Student: The target is cytochrome c oxidase subunit 12, mitochondrial, from fungi. Which sequences do we start from?

Tutor: These two, each numbered sequentially from its first residue.

Target: MADQENSPLHTVGFDARFPQQNQTKHCWQSYVDYHKCVNMKGEDFAPCKVFWKTYNALCPLDWIEKWDDQREKGIFAGDINSD
Starting nanobody: EVQLQASGGGLVQAGGSLRLSCAASRSIEFLRRLGWYRQAPGKQRELVASIRNYGRTKYPDSVKGRFAISRDNAENTVYLQMNSLKPEDTAVYYCNTKTMTFREFWGQGTQVTVSS

The predicted pose of the binder on its target:
């Protein structure tokens, strides 16, 4: 995956609870959790915002934009559909 | 649901400028796309400018270089700076948004009239 920016961790810093590989997983999980949350509870449901803040802090912008486009096209791989 | 309030329209002479504002009822950081459309009498509504939540913009050729969309997340407001206005820019201007779940919401229009 091409990444023209500095490390996706530019704003979060190292956290011993989440090593580098876990921060990438943390980015993905938070992105999926946010969109699952809003799909299930609605976009006005304030508790979903915690996931938004996490993935915006951890994920590279290029990944977020790609995933947003994939969701709009119905081809996103993550399990975000509400019941 | 997102409530949008457009303002800033008015009468202006050709070659002049106007800035439209669109205030949103919630934080625009969580809205995937905001945009401006216009509709002149007897014509179809057309896109004028859009901006994604991460800053990418889009303009049709008819306004490119003359119009600029921007946003202020702190004020929950999107702006359309319209320069070098022409009589053919006369229309009702609407702001809209597409949410993260891809639902669209529209504001009330604001009239822009450009006289020669």
């Amino acid at each position: 995956m091409a990444d023209q920016e500095n490390s996706p961790l530019h704003t979060v810093g190292f956290d011993a609870r989440f090593p580098q590989q876990n921060q990438t997983k943390h980015c993905w999980q938070s992105y999926v959790d946010y969109h699952k949350c809003v799909n299930m509870k609605g976009e006005d449901f304030a508790p979903c915002k915690v996931f938004w803040k996490t993935y915006n802090a951890l994920c590279p912008l290029d990944w977020i934009e790609k995933w947003d486009d994939q969701r709009e096209k119905g081809i996103f791989a993550g399990d975000i559909n509400s019941d | 649901e997102v409530q949008l309030q457009a303002s800033g329209g008015g009468l202006v002479q050709a070659g002049g400028s106007l800035r439209l504002s669109c205030a949103a009822s919630r934080s625009i950081e969580f809205l995937r796309r905001l945009g401006w459309y216009r509709q002149a009498p007897g014509k179809q509504r057309e896109l004028v400018a859009s901006i994604r939540n991460y800053g990418r913009t889009k303009y049709p050729d008819s306004v490119k270089g003359r119009f600029a969309i921007s946003r202020d997340n702190a004020e929950n407001t999107v702006y359309l700076q319209m320069n070098s206005l022409k009589p053919e820019d006369t229309a009702v201007y609407y702001c809209n948004t597409k949410t993260m779940t891809f639902r669209e919401f529209w504001g009330q229009g604001t009239q822009v009239t450009v006289s020669s």

Tutor: Nothing here was measured at the bench; the structures and the effects on binding are all computational predictions.

Student: The first variant has T to K at position 101 and F to W at position 102, both in CDR3. In the parent, T101 hydrogen-bonds to the target's E43 and packs against it, while F102 lies against the target's R71 and E72. How does predicted affinity change?

Tutor: Predicted affinity falls, so the parent stays. K101 still packs on E43, but its hydrogen bond there now comes from the backbone. W102 keeps both of F102's neighbors, and M100 adds a backbone hydrogen bond to E43. Losing the threonine side chain's hydrogen bond may contribute, but the contacts don't fully explain the drop.

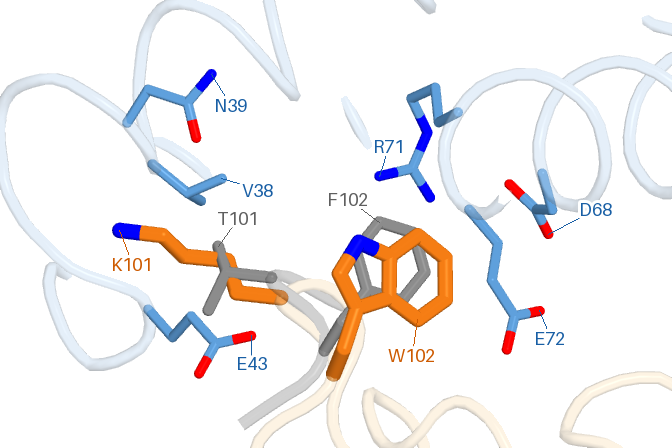
T to K at position 101 and F to W at position 102, with the old side chains in gray, the new ones in orange and target residues including E43, R71 and E72 in blue. Each close-up shows one of several predicted models, with close polar atoms joined by dashes; the description keeps to bonds found in a majority of the models.

Student: Next come E to Y at position 29 and R to Y at position 32 in CDR1, plus G to D at position 55 in CDR2. E29 packs on the target's W52. R32 packs on D68 and forms salt bridges with D69 and E72. G55 has no steady contact. Is this set worth keeping for binding?

Tutor: Not especially; predicted binding barely changes, and the parent stays. Y29 still packs on W52. Y32 gives up both salt bridges but packs on D68 and E72 and hydrogen-bonds to E72. Those polar and aromatic contacts may offset the lost charge. D55, like G55, touches nothing steadily.

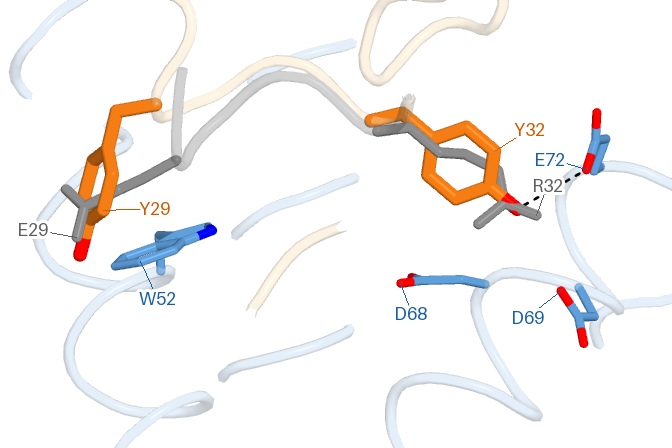
E to Y at position 29 and R to Y at position 32, shown with the target's W52, D68, D69 and E72.

Student: Now three neighbors in CDR3: M to Q at position 100, T to D at 101 and F to I at 102. M100 packs on the target's H35 and makes a backbone hydrogen bond to R71. T101 bonds to E43, and F102 covers R71 and E72. Would this variant bind better or worse than the parent?

Tutor: Far worse, by prediction, so none of the three is kept. The model finds no reliable placement for the new side chains, so there are no new contacts to read. One likely problem is D101, which puts a negative charge where the parent meets the negatively charged E43. The other two substitutions could matter as much.

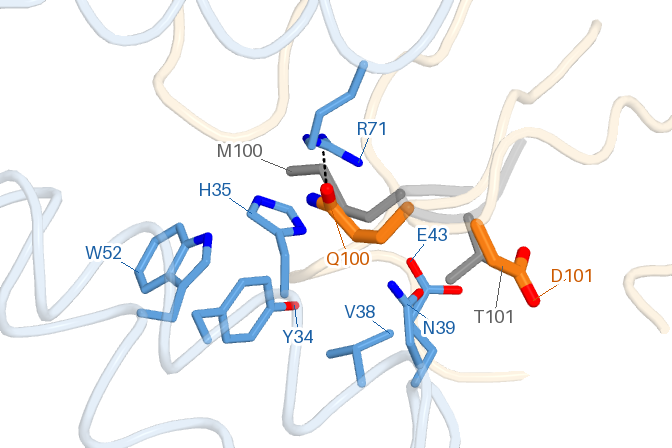
M to Q at position 100 and T to D at position 101, near target residues including H35, E43 and R71.

Student: The next variant combines F to L at position 30, Y to D at position 54 and F to W at position 102. F30 packs on the target's K49 and W52, Y54 on L61, I64 and E65, and F102 on R71 and E72. What affinity change is expected?

Tutor: A large decrease, so the parent stays. Again the model settles on no dependable pose. D54 would bring a negative charge to a patch made of two greasy residues and the acidic E65, which looks like a poor match. L30 also gives up an aromatic ring, and the variant can't separate the two effects.

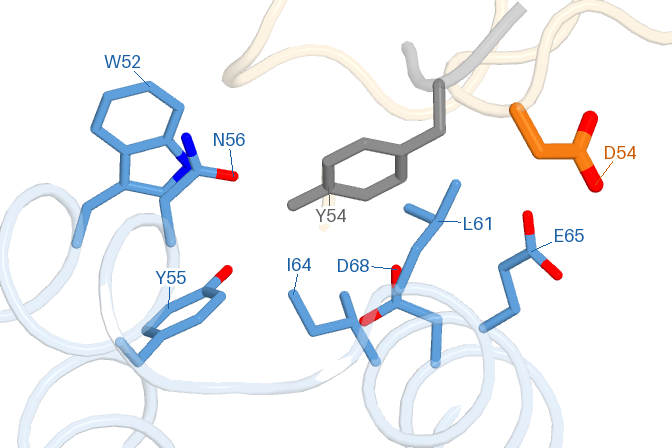
Y to D at position 54, near target residues including L61, I64 and E65.

Student: Two CDR1 substitutions follow: E to I at position 29 and F to Y at position 30. E29 sits against the target's W52, and F30 against K49 and W52. What happens to predicted affinity?

Tutor: Predicted affinity rises. Both substitutions are kept, so the parent now carries I29 and Y30. The listed contacts don't change: I29 packs on W52, and Y30 on K49 and W52. A plausible reason is that a greasy side chain suits the aromatic W52 better than a charged one, but the pair was tried together, so neither gets sole credit.

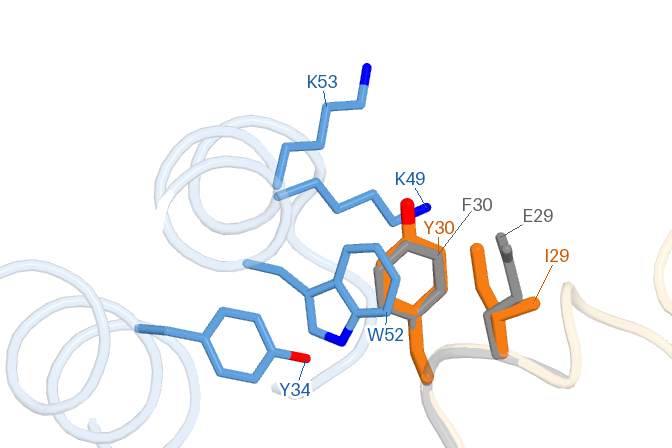
E to I at position 29 and F to Y at position 30, near target residues including K49 and W52.

Student: On that new parent, take R to K at position 33, Y to Q at position 54 and T to F at position 101. R33 only grazes the target's E72. Y54 now hydrogen-bonds to N56 and packs on N56, L61 and I64. T101 bonds to E43 through both side chain and backbone. Would you keep this set?

Tutor: No, predicted binding declines sharply with it, and the parent is unchanged. No trustworthy pose emerges. F101 can't replace the threonine's side-chain hydrogen bond to E43, and Q54 swaps an aromatic ring for a polar chain beside L61 and I64. Either could hurt; the prediction doesn't say which does.

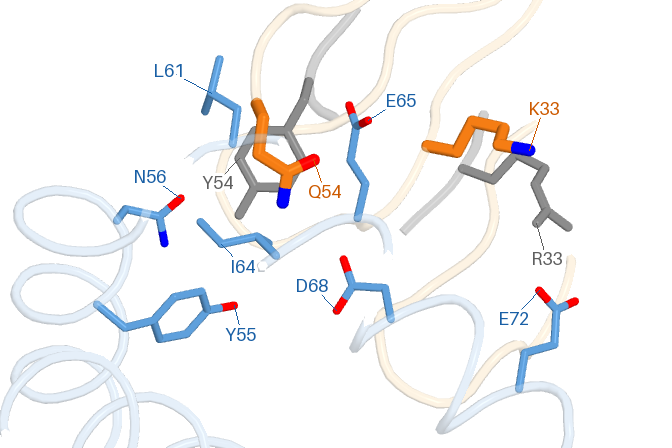
R to K at position 33 and Y to Q at position 54, near target residues including N56, L61, I64 and E72.

Student: Next are Y to V at position 30, R to K at position 32 and T to R at position 99. Y30 packs on the target's K49 and W52. R32 packs on D68 and salt-bridges D69 and E72. T99 hydrogen-bonds to E43 and packs on it. Is the variant better or worse than the parent?

Tutor: Worse, by prediction, so the parent stays. Yet many contacts survive or grow. K32 keeps all of R32's, and R99 forms salt bridges with E43 and D44. Elsewhere, Y54 hydrogen-bonds to Y55, while R56 packs on E65 and salt-bridges D62. The visible loss is at V30, which reaches W52 but not K49. Its smaller, non-aromatic side chain may be the cause, though the three substitutions are not separated.

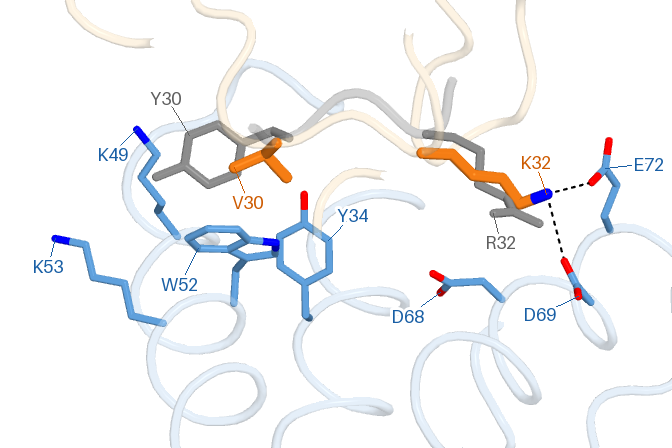
Y to V at position 30 and R to K at position 32, near target residues including K49, W52, D68, D69 and E72.

Student: A single substitution now: Y to T at position 54, where the tyrosine touches the target's N56, L61 and I64. What is the expected affinity change?

Tutor: None to speak of, and the parent keeps Y54. T54 still packs on L61 and I64, and it exchanges N56 for E65, which it both packs on and hydrogen-bonds. Nearby, R52 packs on E65 and N53 hydrogen-bonds to D68, while R32 stops packing on D68. A small polar side chain seems to suit this mixed patch about as well as the large ring.

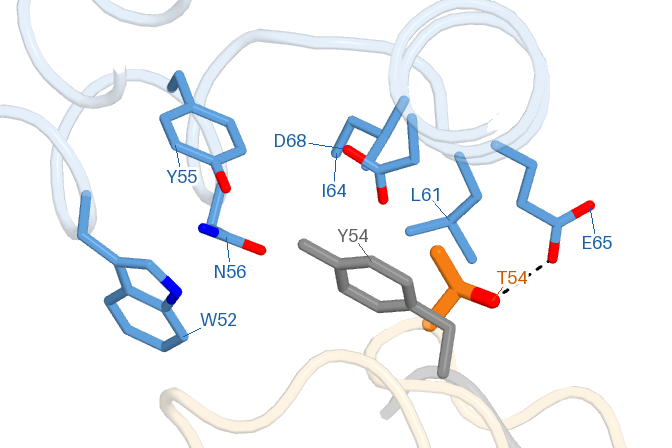
Y to T at position 54, near target residues including N56, L61, I64 and E65.

Student: Next, R to H at position 56 with T to P at position 101. R56 forms a salt bridge with the target's E65, and T101 holds E43 by side chain and backbone. How does predicted affinity change?

Tutor: Predicted affinity falls a long way, so both are dropped. The model gives no pose firm enough to read contacts from. Proline has no hydroxyl to replace threonine's, and histidine is a weaker positive charge than arginine opposite E65. Both are reasonable suspects, and neither is isolated.

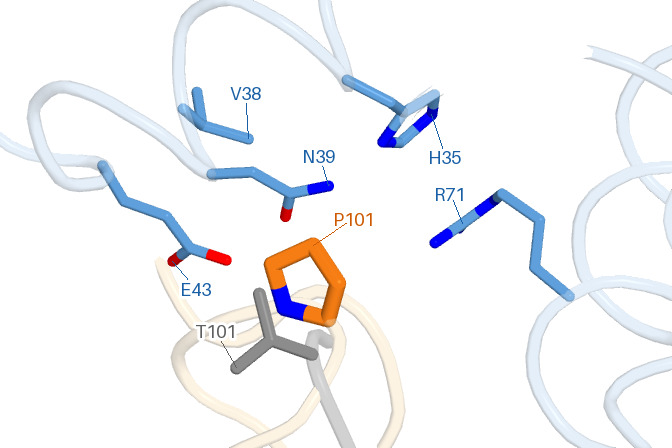
T to P at position 101, near target residues including H35, E43 and R71.

Student: Then Y to R at position 30, R to G at position 52 and R to L at position 56. Y30 packs on the target's K49 and W52, R52 salt-bridges D69, and R56 salt-bridges E65. Would this be worth keeping?

Tutor: No, predicted binding drops heavily with it, and the parent stands. The pose is again too uncertain to read. The charges suggest why: two arginines that face acidic residues are gone, and a new one sits where the parent meets the positively charged K49. How the damage divides among them is unknown.

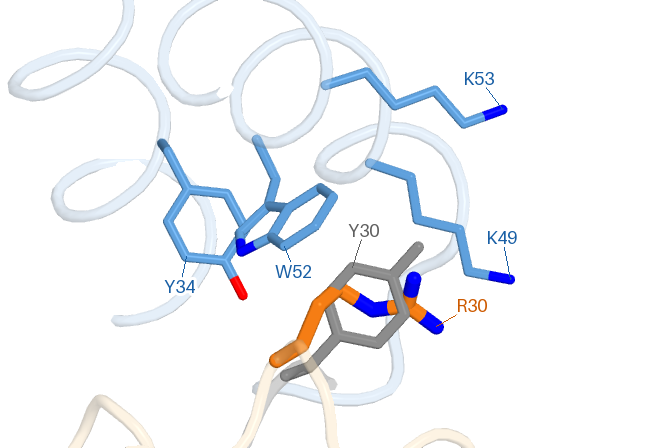
Y to R at position 30, near the target's Y34, K49, W52 and K53.

Student: Another single substitution: K to E at position 58 in CDR2. K58 has no steady contact with the target. Does the variant bind better or worse than the parent?

Tutor: Neither; the prediction is about the same, and the parent keeps K58. E58 doesn't settle against the target either. Even a reversed charge seems to matter little at a position this far from the interface.

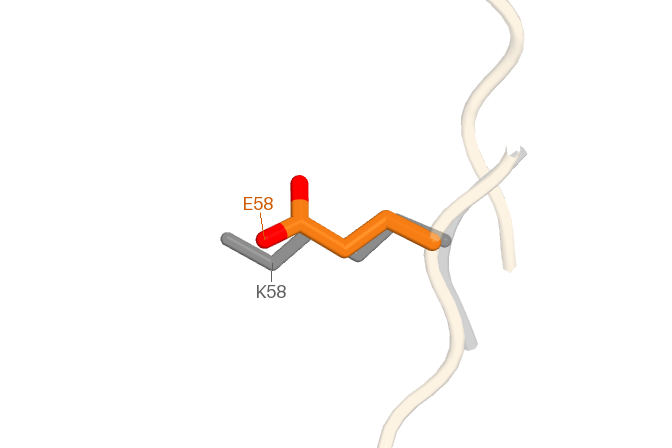
K to E at position 58, with no target residue close enough to be drawn.

Student: One position earlier, T to L at position 57. T57 also makes no steady contact. What change is expected?

Tutor: None to speak of, so the parent keeps T57. L57 stays clear of the target too. The only new contact is nearby, where Y54 now also packs on the target's E65, and it brings no predicted gain.

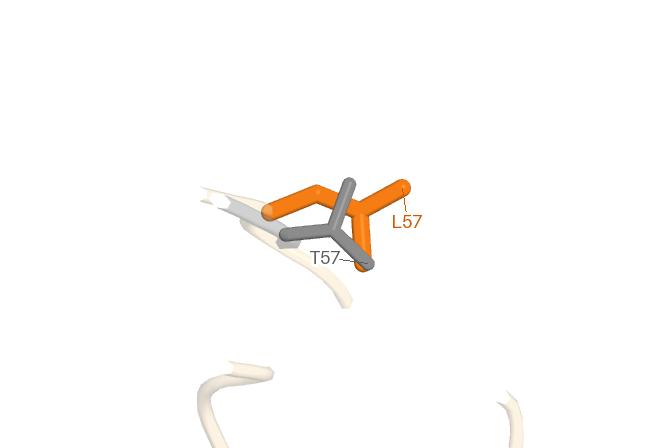
T to L at position 57, with no target residue close enough to be drawn.

Student: Now Y to T at position 54, T to L at 57 and K to E at 58, all together. Y54 touches the target's N56, L61 and I64; the other two touch nothing steadily. What happens to predicted affinity?

Tutor: Predicted affinity rises, and all three join the parent, which now has I29, Y30, T54, L57 and E58. T54 packs on I64 and E65 and hydrogen-bonds to E65. N53 gains a hydrogen bond to D68, and R56 now packs on E65 besides its salt bridge. L57 and E58 still touch nothing. Each substitution alone was predicted to be neutral, so the gain belongs to the combination, and the contacts only partly account for it.

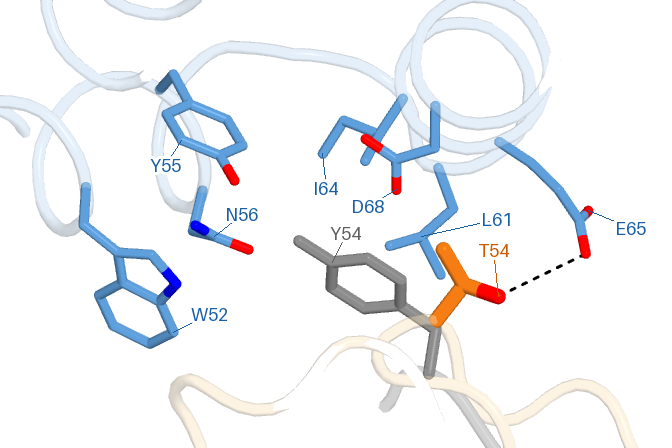
Y to T at position 54, near target residues including L61, I64, E65 and D68.

Student: From this parent, try I to L at position 29, R to K at position 56 and T to S at position 99. I29 packs on the target's W52, R56 packs on and salt-bridges E65, and T99 hydrogen-bonds to E43 and packs on it. Worth keeping?

Tutor: Not especially; predicted binding barely moves, and the parent stays. L29 reaches E5 and N6 as well as W52. K56 packs on E65 without a clear salt bridge, and S99 keeps the hydrogen bond to E43 but not the packing. Each replacement resembles the original in character, which may be why the set is tolerated.

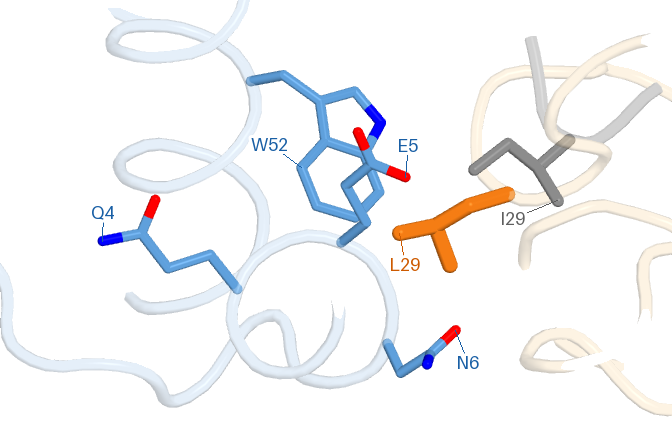
I to L at position 29, near the target's Q4, E5, N6 and W52.

Student: Next, Y to W at position 30 and T to A at position 101. Y30 packs on the target's K49 and W52; T101 contacts E43 through side chain and backbone. Better or worse than the parent?

Tutor: Far worse, by prediction, so neither is kept. W30 still packs on K49 and W52. A101 keeps its packing and backbone hydrogen bond to E43 but loses the side-chain one. That missing hydroxyl is the clearest change, though it seems a small loss for so large a drop, and the tryptophan isn't cleared.

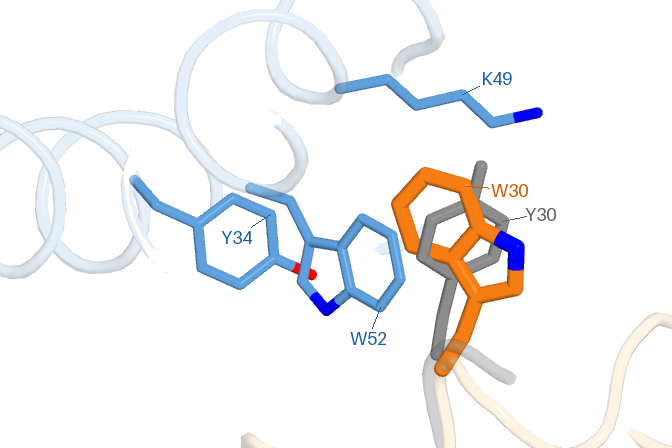
Y to W at position 30, near the target's Y34, K49 and W52.

Student: Then R to K at position 26, R to T at position 56 and F to I at position 102. R26 salt-bridges the target's E43 and D44, R56 packs on and salt-bridges E65, and F102 covers R71 and E72. What is the expected change?

Tutor: A large decrease, so the parent stays. All three positions lose something. K26 keeps only D44, T56 has a hydrogen bond to E65 in place of a salt bridge, and I102 packs on E72 but no longer on R71. Less positive charge and a lost aromatic ring fit the result, but their shares can't be divided.

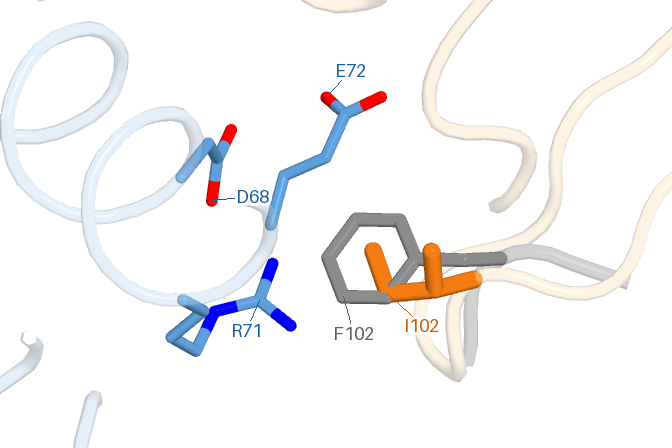
F to I at position 102, near the target's D68, R71 and E72.

Student: A single substitution again: Y to I at position 30, where the tyrosine packs on the target's K49 and W52. How does predicted affinity change?

Tutor: Predicted affinity falls, and Y30 stays. I30 still packs on W52 but loses K49. Because nothing else changes, the drop can be assigned to this position. The likely reason is that isoleucine, though greasy, is smaller than tyrosine and has no aromatic ring.

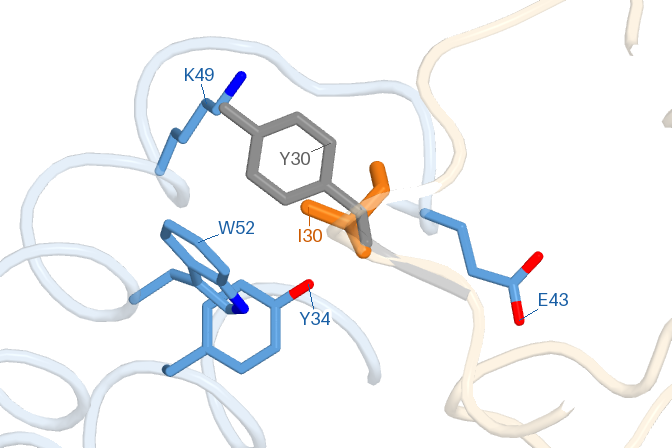
Y to I at position 30, near target residues including K49 and W52.

Student: And R to L at position 32? R32 packs on the target's D68 and salt-bridges D69 and E72. Would it be worth keeping?

Tutor: Yes, predicted binding improves with it, and L32 joins the parent. L32 still packs on D68, but both salt bridges disappear, while R52 gains packing on E65. The contacts don't explain the gain. One possibility is that the arginine's charge costs more to bury than it returns here, since other positive residues still serve D69 and E72.

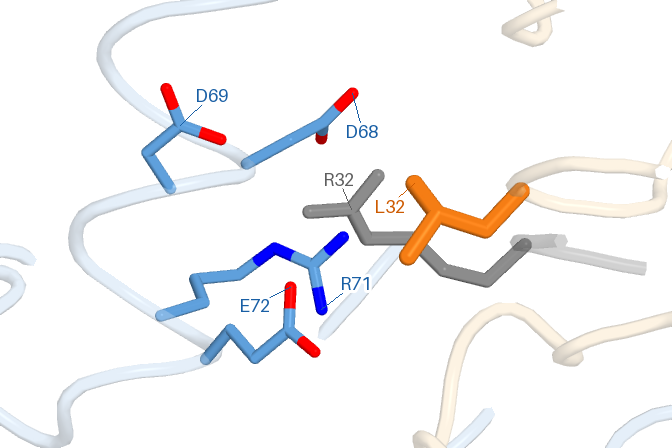
R to L at position 32, near the target's D68, D69, R71 and E72.

Student: So which design is best overall?

Tutor: This last parent, which differs from the start by I29, Y30, L32, T54, L57 and E58. It is predicted to bind far better than the starting nanobody.

Final nanobody: EVQLQASGGGLVQAGGSLRLSCAASRSIIYLLRLGWYRQAPGKQRELVASIRNTGRLEYPDSVKGRFAISRDNAENTVYLQMNSLKPEDTAVYYCNTKTMTFREFWGQGTQVTVSS

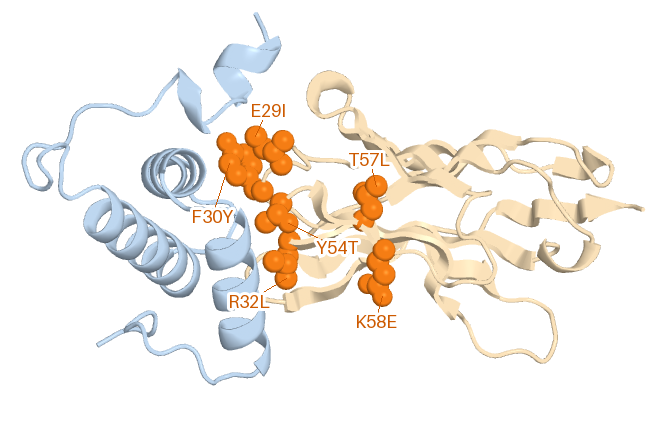
The whole final complex, with the target in pale blue, the binder in pale orange and the side chains that differ from the start as orange spheres.

Student: What does this target want from a binder?

Tutor: The predictions favor positive charge against its acidic surface. In the final model, R26 pairs with the target's D44, R52 with D69, R56 with E65, and both R33 and K98 with E72. At position 56, lysine appears in a neutral set, while histidine, leucine and threonine appear only in sets that fare far worse. More charge isn't always better, though: position 32 does best with leucine.

Student: And around the target's W52?

Tutor: Position 29 favors a greasy side chain such as isoleucine. Position 30 favors tyrosine, which also covers K49. Isoleucine there is worse on its own, and valine, leucine and arginine all sit in losing sets. Tryptophan was tried only beside T101A, so it remains unsettled.

Student: What about CDR3?

Tutor: Keep T101 for E43. Lysine, aspartate, phenylalanine, proline and alanine all appear there in losing sets, though never alone. At 99, threonine's small hydroxyl side chain works, and serine sits in a neutral set. F102 is best left as it is: isoleucine and tryptophan occur only in losing sets, again never alone. M100, which packs on H35, was replaced only once, in a group, so its case is weaker.

Student: And CDR2?

Tutor: Position 54 accepts threonine, which meets L61, I64 and E65; aspartate and glutamine appear only in sets that fare far worse. Positions 57 and 58 don't touch the target and are neutral alone, yet with T54 they make a set predicted to help. So avoid negative charge facing the acidic patches, avoid losing the ring at position 30, and test combinations as well as single substitutions.